A phenylalanine sits in SKP1-like protein 14 from Typha just where a helix gives way to an acidic loop. It is the most distinctive residue of a largely helical site that mixes aliphatic and charged side chains. This protein, or the portion shown, was the target for a 78-residue helical minibinder. All structures and binding effects here were computed, not measured, and may be mistaken.

Target sequence: METSTCSKKIVQLRSSDGQLFEVDEEAAMSSEILKNMIEMGMPSPLPLYEVDATTLAMIVESWNRRLQEKRGEITEAELERWEEEELLKSKEPDGDAICVLLAANYLEDEHLIDRAGEAIAHHIKDMTVEEVRDYFEIENDFEREEEEKVFQQNAWAFH

Starting binder: MEELREIFRAYDEPAAPLIQIIADRSRDRDYLDDLIDEIDDLESEARSSESEEEVREILKRLFKIFVQLIKFIIKRRR

The starting binder could not be placed on the target with confidence. A script made replacements in the best design so far, called the template, and each resulting candidate was compared with that template.

## Candidate 1: position 24

Asp24→Glu in the binder was predicted to leave recognition of the target essentially unaltered. The longer acidic side chain, on helix 1, formed a salt bridge with target Arg133. That pairing was chemically sensible but brought no overall gain, so the starting design remained the template.

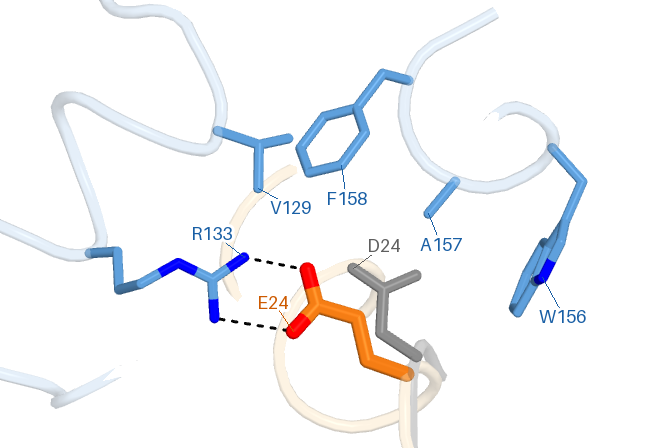
Asp24→Glu near target Val129 and Arg133, with the old binder laid onto the new pose, the old side chain gray, the new one orange and target residues blue. Throughout, dashed lines are the polar contacts of just the one model drawn; only those that persist from model to model count as bonds in the text.

## Candidate 2: positions 14 and 21

The Pro14→Val and Ile21→Val replacements compromised predicted affinity. Both lay in helix 1, where one removed a rigid ring and the other shortened a hydrophobic side chain. Neither design had a reliable binding mode, so contacts could not explain the decline, and the pair was dropped.

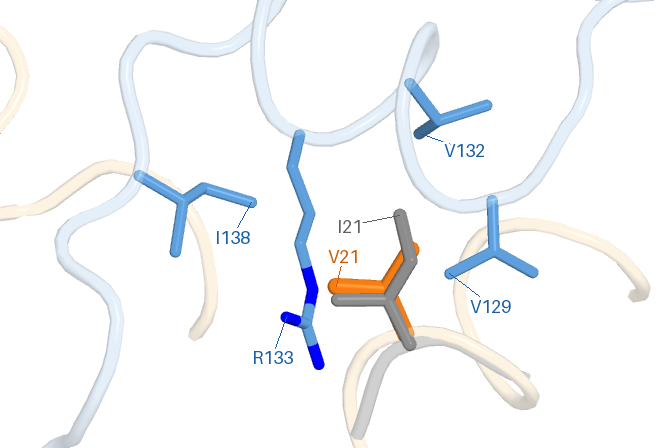
Ile21→Val near target Val129, Val132, Arg133 and Ile138, with the old binder laid onto the new pose.

## Candidate 3: positions 14 and 66

Pro14→Leu with Phe66→Leu was predicted to weaken binding. Leucine kept these positions in helices 1 and 3 nonpolar while changing their shapes. Placement on the target stayed uncertain, leaving the cause unclear, and the template was unchanged.

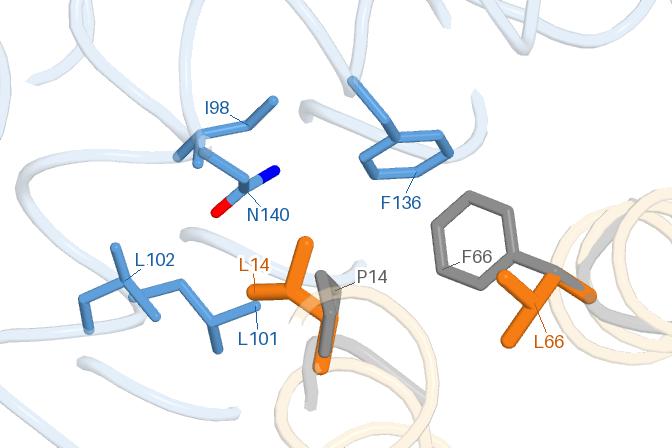
Pro14→Leu and Phe66→Leu with target Leu101, Leu102 and Phe136, the old binder laid onto the new pose.

## Candidate 4: position 23

Ala23→Phe gave a binder expected to be on par with the template. The new ring on helix 1 found no consistent partner on the target, which probably explained why the added hydrophobic surface earned nothing. It was not kept.

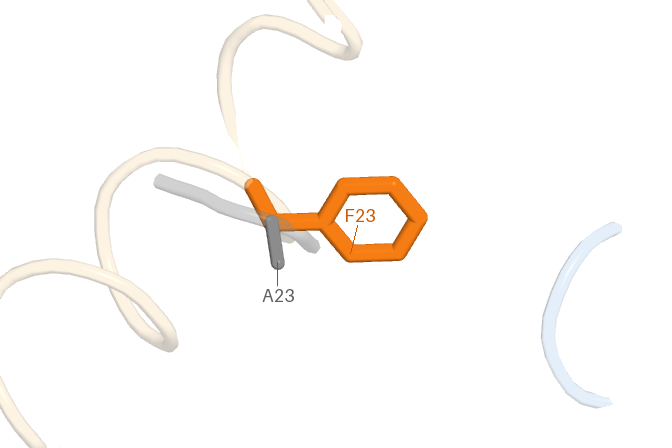
Ala23→Phe, with the old binder laid onto the new pose and no target residue close enough to draw.

## Candidate 5: positions 3 and 70

With Glu3→Tyr and Ile70→Leu, predicted recognition of the target improved. The binder now had a defined pose, in which Leu70 on helix 3 nestled against target Leu101, Ile120 and Phe136. Tyr3 on helix 1 made no lasting contact.

Leucine branches farther from the backbone than isoleucine and suits helices better, so it may have fitted this hydrophobic patch more comfortably. It was the likelier contributor, although the replacements were not tested separately. Both entered the new template.

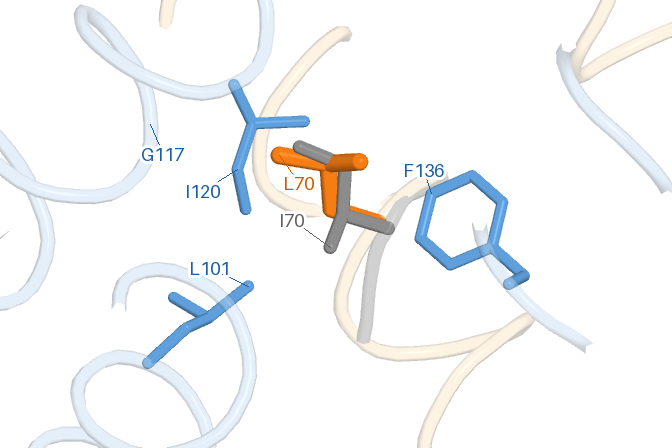
Ile70→Leu among target Leu101, Gly117, Ile120 and Phe136, with the old binder laid onto the new pose.

## Candidate 6: positions 17 and 64

The Pro17→Glu and Lys64→Trp pair severely compromised modelled affinity. In the template, Pro17 on helix 1 rested on target Val129 and Val132, while Lys64 on helix 3 formed salt bridges with target Glu110 and Asp114. The candidate had no dependable pose and was discarded. Either putting a charge against valines or removing one from beside acids could have been responsible.

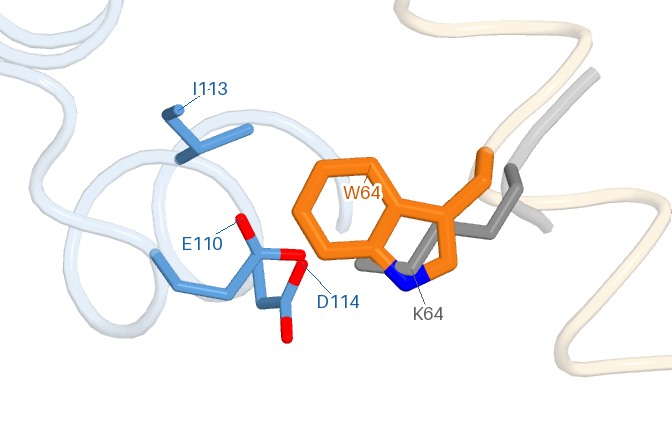
Lys64→Trp near target Glu110, Ile113 and Asp114, with the candidate laid onto the template's pose.

## Candidate 7: position 66

Phe66→Lys was predicted to weaken binding greatly. The phenylalanine had lain over target Gly117 and Ala121, and without it the binder could no longer be confidently docked. Such small residues leave a flat patch on a helix that a ring can cover, whereas lysine would probably bring an unpaired charge there. This single replacement showed that position 66 mattered, and Phe66 stayed.

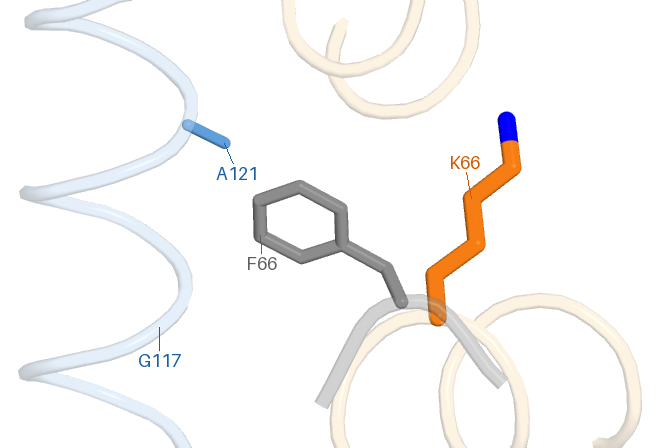
Phe66→Lys near target Gly117 and Ala121, with the candidate laid onto the template's pose.

## Candidate 8: positions 11 and 78

Tyr11→His with Arg78→Glu gave what was predicted to be a far poorer binder. Tyr11 on helix 1 had leaned on target Glu118 and Ala121, and the terminal Arg78 had only grazed target Leu102. No clear pose survived. A more polar ring or a charge reversal near an acidic surface might have been at fault, and neither replacement was kept.

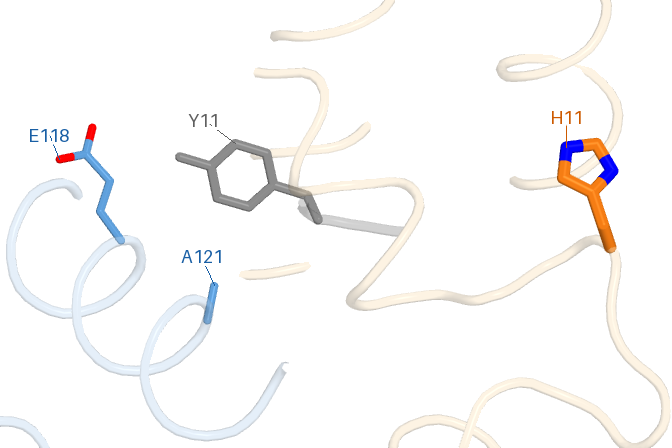
Tyr11→His near target Glu118 and Ala121, with the candidate laid onto the template's pose.

## Candidate 9: positions 14 and 74

After Pro14→Tyr and Ile74→Val, predicted recognition deteriorated sharply. Pro14 had fitted against target Ala121 and Ile124, and Ile74 on helix 3 against target Leu101 and Leu102. The pose became uncertain, perhaps because tyrosine crowded one contact or valine underfilled the other. The template stood.

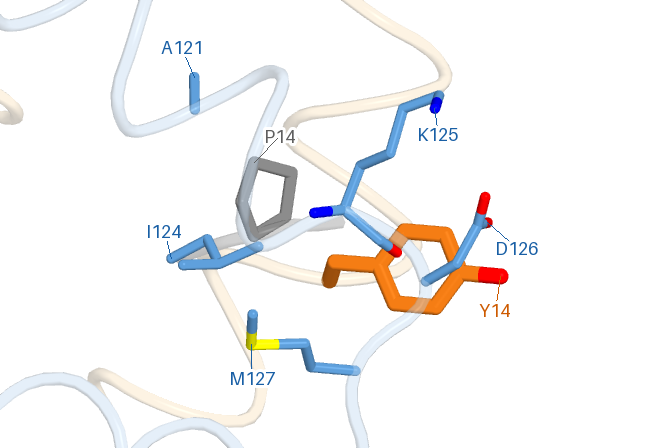
Pro14→Tyr near target Ala121, Ile124 and Lys125, with the candidate laid onto the template's pose.

## Candidate 10: positions 14 and 17

The Pro14→Val and Pro17→Leu replacements greatly reduced expected affinity. The prolines had together covered target Ala121, Ile124, Val129 and Val132, and the candidate lacked a trustworthy pose. Both new side chains were hydrophobic, suggesting that nonpolar character alone was insufficient. Proline's compact ring, or its effect on the backbone of helix 1, may have mattered, and both prolines were retained.

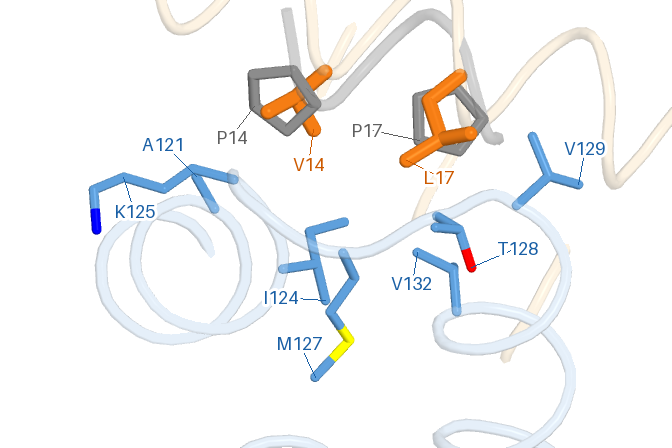
Pro14→Val and Pro17→Leu near target Ala121, Ile124, Val129 and Val132, with the candidate laid onto the template's pose.

## Candidate 11: positions 66 and 75

Phe66→Pro with Lys75→Glu was predicted to weaken binding. Lys75 on helix 3 had no regular target partner, whereas Phe66 had covered target Gly117 and Ala121. The candidate lost its defined pose and was set aside. Losing the aromatic ring was a plausible cause, as with lysine earlier, and proline could also have distorted the helix.

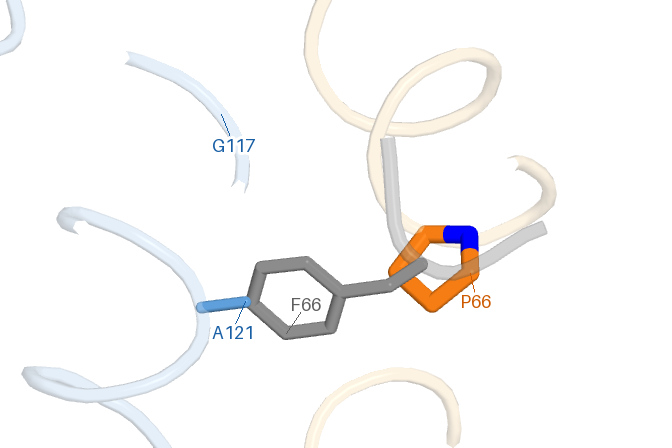
Phe66→Pro near target Gly117 and Ala121.

## Candidate 12: positions 64 and 70

Lys64→Glu with Leu70→Phe gave a binder expected to fall far short of the template. The first put an acid where lysine had paired with target Glu110 and Asp114. The second put a bulky ring where leucine had met target Leu101, Ile120 and Phe136. Repulsion, crowding or both could explain why no convincing pose remained, and the pair was dropped.

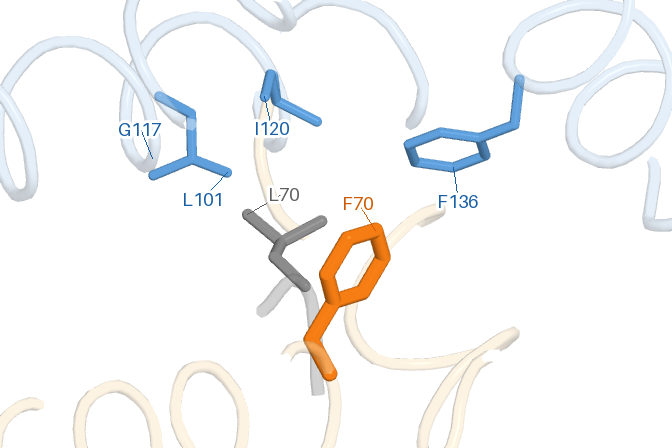
Leu70→Phe among target Leu101, Gly117, Ile120 and Phe136, with the candidate laid onto the template's pose.

## Candidate 13: positions 14 and 27

With Pro14→Ile and Arg27→Leu, modelled recognition deteriorated markedly. Arg27, in a binder loop, had made no persistent target contact, so suspicion fell on the loss of Pro14 against target Ala121 and Ile124. The candidate could not be reliably placed and was not kept. Every candidate lacking Pro14 had fared worse, although each carried a second replacement.

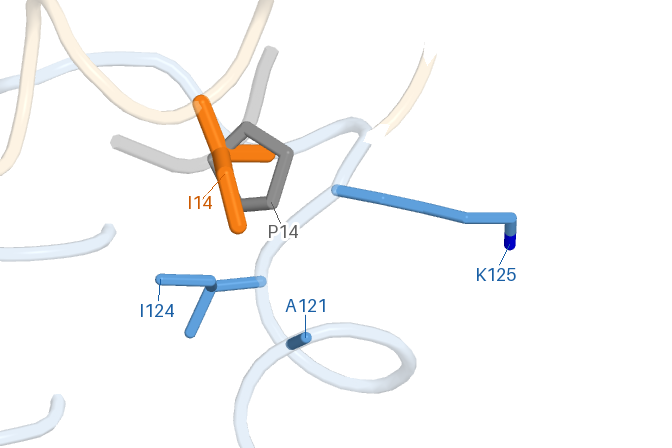
Pro14→Ile near target Ala121, Ile124 and Lys125, with the candidate laid onto the template's pose.

## Candidate 14: position 18

The Leu18→Arg replacement severely compromised predicted affinity. Leu18 on helix 1 had sat against target Ile124 and Phe136, and with arginine the binding mode was unresolved. A charged group is costly to bury against nonpolar side chains, which probably accounted for the loss. Leu18 stayed.

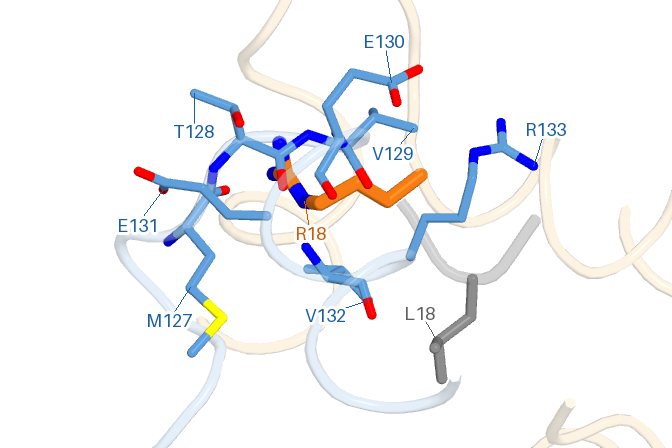
Leu18→Arg near target Val129, Val132 and Arg133, with the candidate laid onto the template's pose.

## Candidate 15: positions 24 and 25

Asp24→Trp with Arg25→His was predicted to strengthen binding. Position 24 exchanged a salt bridge to target Arg133 for packing against Val129 and Arg133. Its neighbor on helix 1, previously without a steady partner, now lightly brushed Arg133 and the target loop from Ile138 to Asp141.

The pose also shifted, bringing binder Arg76 against target Ile138 and binder Arg77 against target Ile98. The gain may have come from this reseating as much as from either side chain. Both replacements were carried forward.

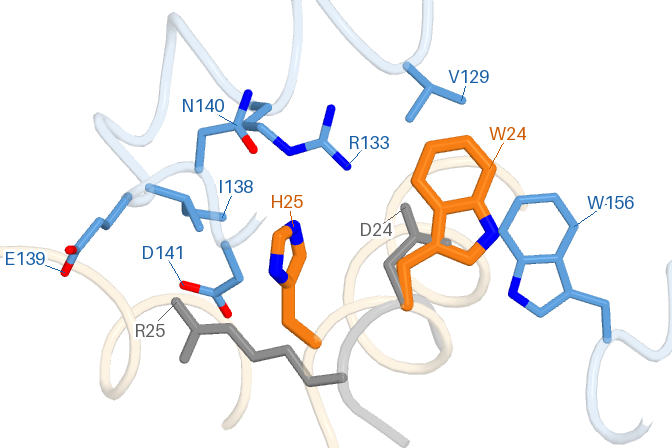
Asp24→Trp and Arg25→His near target Val129, Arg133 and Ile138, with the old binder laid onto the new pose.

## Candidate 16: position 67

Val67→Ile gave a likely better binder than the template, according to the prediction. Valine on helix 3 had scarcely reached target Ile113, whereas isoleucine packed against it. The extra carbon apparently closed a small gap, outweighing the loss of contact between binder Phe63 and target Gly117. Ile67 joined the template.

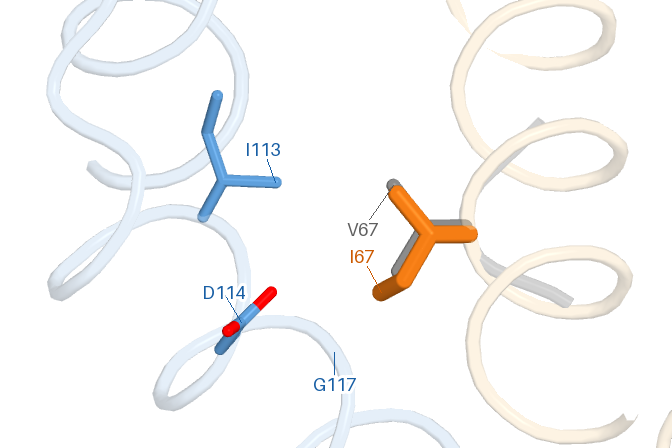
Val67→Ile near target Ile113, Asp114 and Gly117.

## Candidate 17: positions 36 and 70

After Ile36→Phe and Leu70→Ile, predicted recognition deteriorated steeply. Ile36 on helix 2 had no stable target contact, while Leu70 had engaged target Leu101, Ile120 and Phe136. Restoring isoleucine coincided with a return to uncertain placement, supporting a preference for leucine's shape. Phe36 might also have disturbed the binder's fold, however. The pair was discarded.

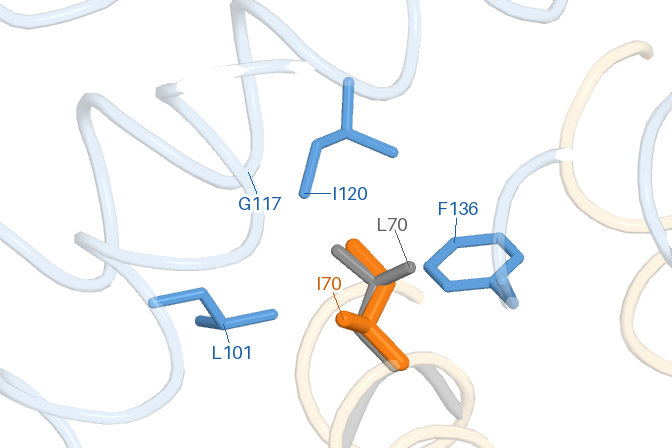
Leu70→Ile among target Leu101, Gly117, Ile120 and Phe136, with the candidate laid onto the template's pose.

## Candidate 18: positions 11 and 24

The Tyr11→Phe and Trp24→Glu replacements boosted computed affinity. Trp24 had by then kept only a glancing contact with target Asn140, and glutamate restored the salt bridge to target Arg133. Phe11 gave up the tyrosine's contacts with target Glu118 and Ala121.

Elsewhere, binder Pro14 gained contact with target Lys125 and binder Phe63 regained target Gly117, although binder Glu13 came near the like-charged target Asp126. Glu24 alone had made no difference in the starting design, so the benefit may have depended on Phe11 or on the intervening changes. Both replacements were kept.

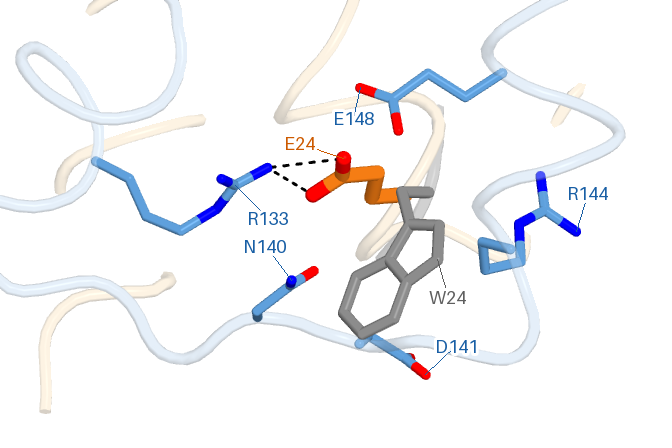
Trp24→Glu near target Arg133, Asn140 and Asp141, with the old binder laid onto the new pose.

## The resulting design

Candidate 18 was the best overall, with a confidently modelled interface and far better predicted binding than the start. It carried Glu3→Tyr, Tyr11→Phe, Asp24→Glu, Arg25→His, Val67→Ile and Ile70→Leu.

Final binder: MEYLREIFRAFDEPAAPLIQIIAEHSRDRDYLDDLIDEIDDLESEARSSESEEEVREILKRLFKIFIQLLKFIIKRRR

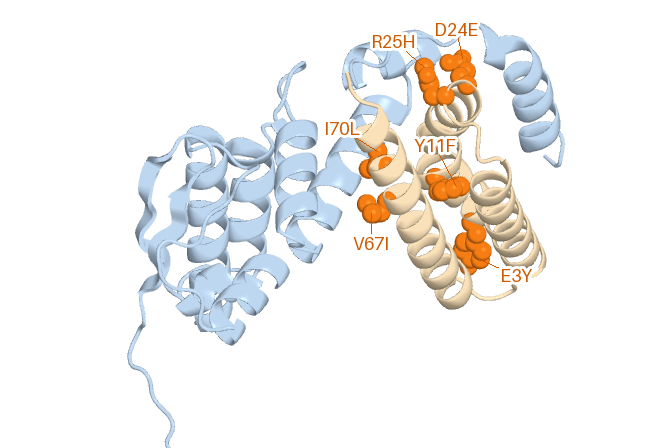
The whole final complex, with the target pale blue, the binder pale orange and side chains that differ from the start as orange spheres.

## What the target wanted

The predictions favored closely fitted nonpolar side chains on binder helices 1 and 3, converging around target Phe136. Single replacements gave the clearest evidence: Leu18 against target Ile124 and Phe136, Phe66 over target Ala121, and Ile67 reaching target Ile113. Paired replacements also supported Leu70 against target Leu101, Ile120 and Phe136, compact prolines at 14 and 17, and Ile74 against target Leu101 and Leu102. Binder Ile21, Phe63 and Ile73 extended the modelled packing.

Around this core, the favored design matched charges, pairing binder Glu24 with target Arg133, Lys64 with Asp114, and Arg77 with Glu137. Binder Arg77 also hydrogen-bonded to the backbone of target Phe136.

The predictions argued against charges at binder positions 18 and 66 and, less directly, against replacing either proline, removing the positive charge at 64 or reshaping Leu70. Bulk that did not reach the target, as at position 23, offered no predicted benefit.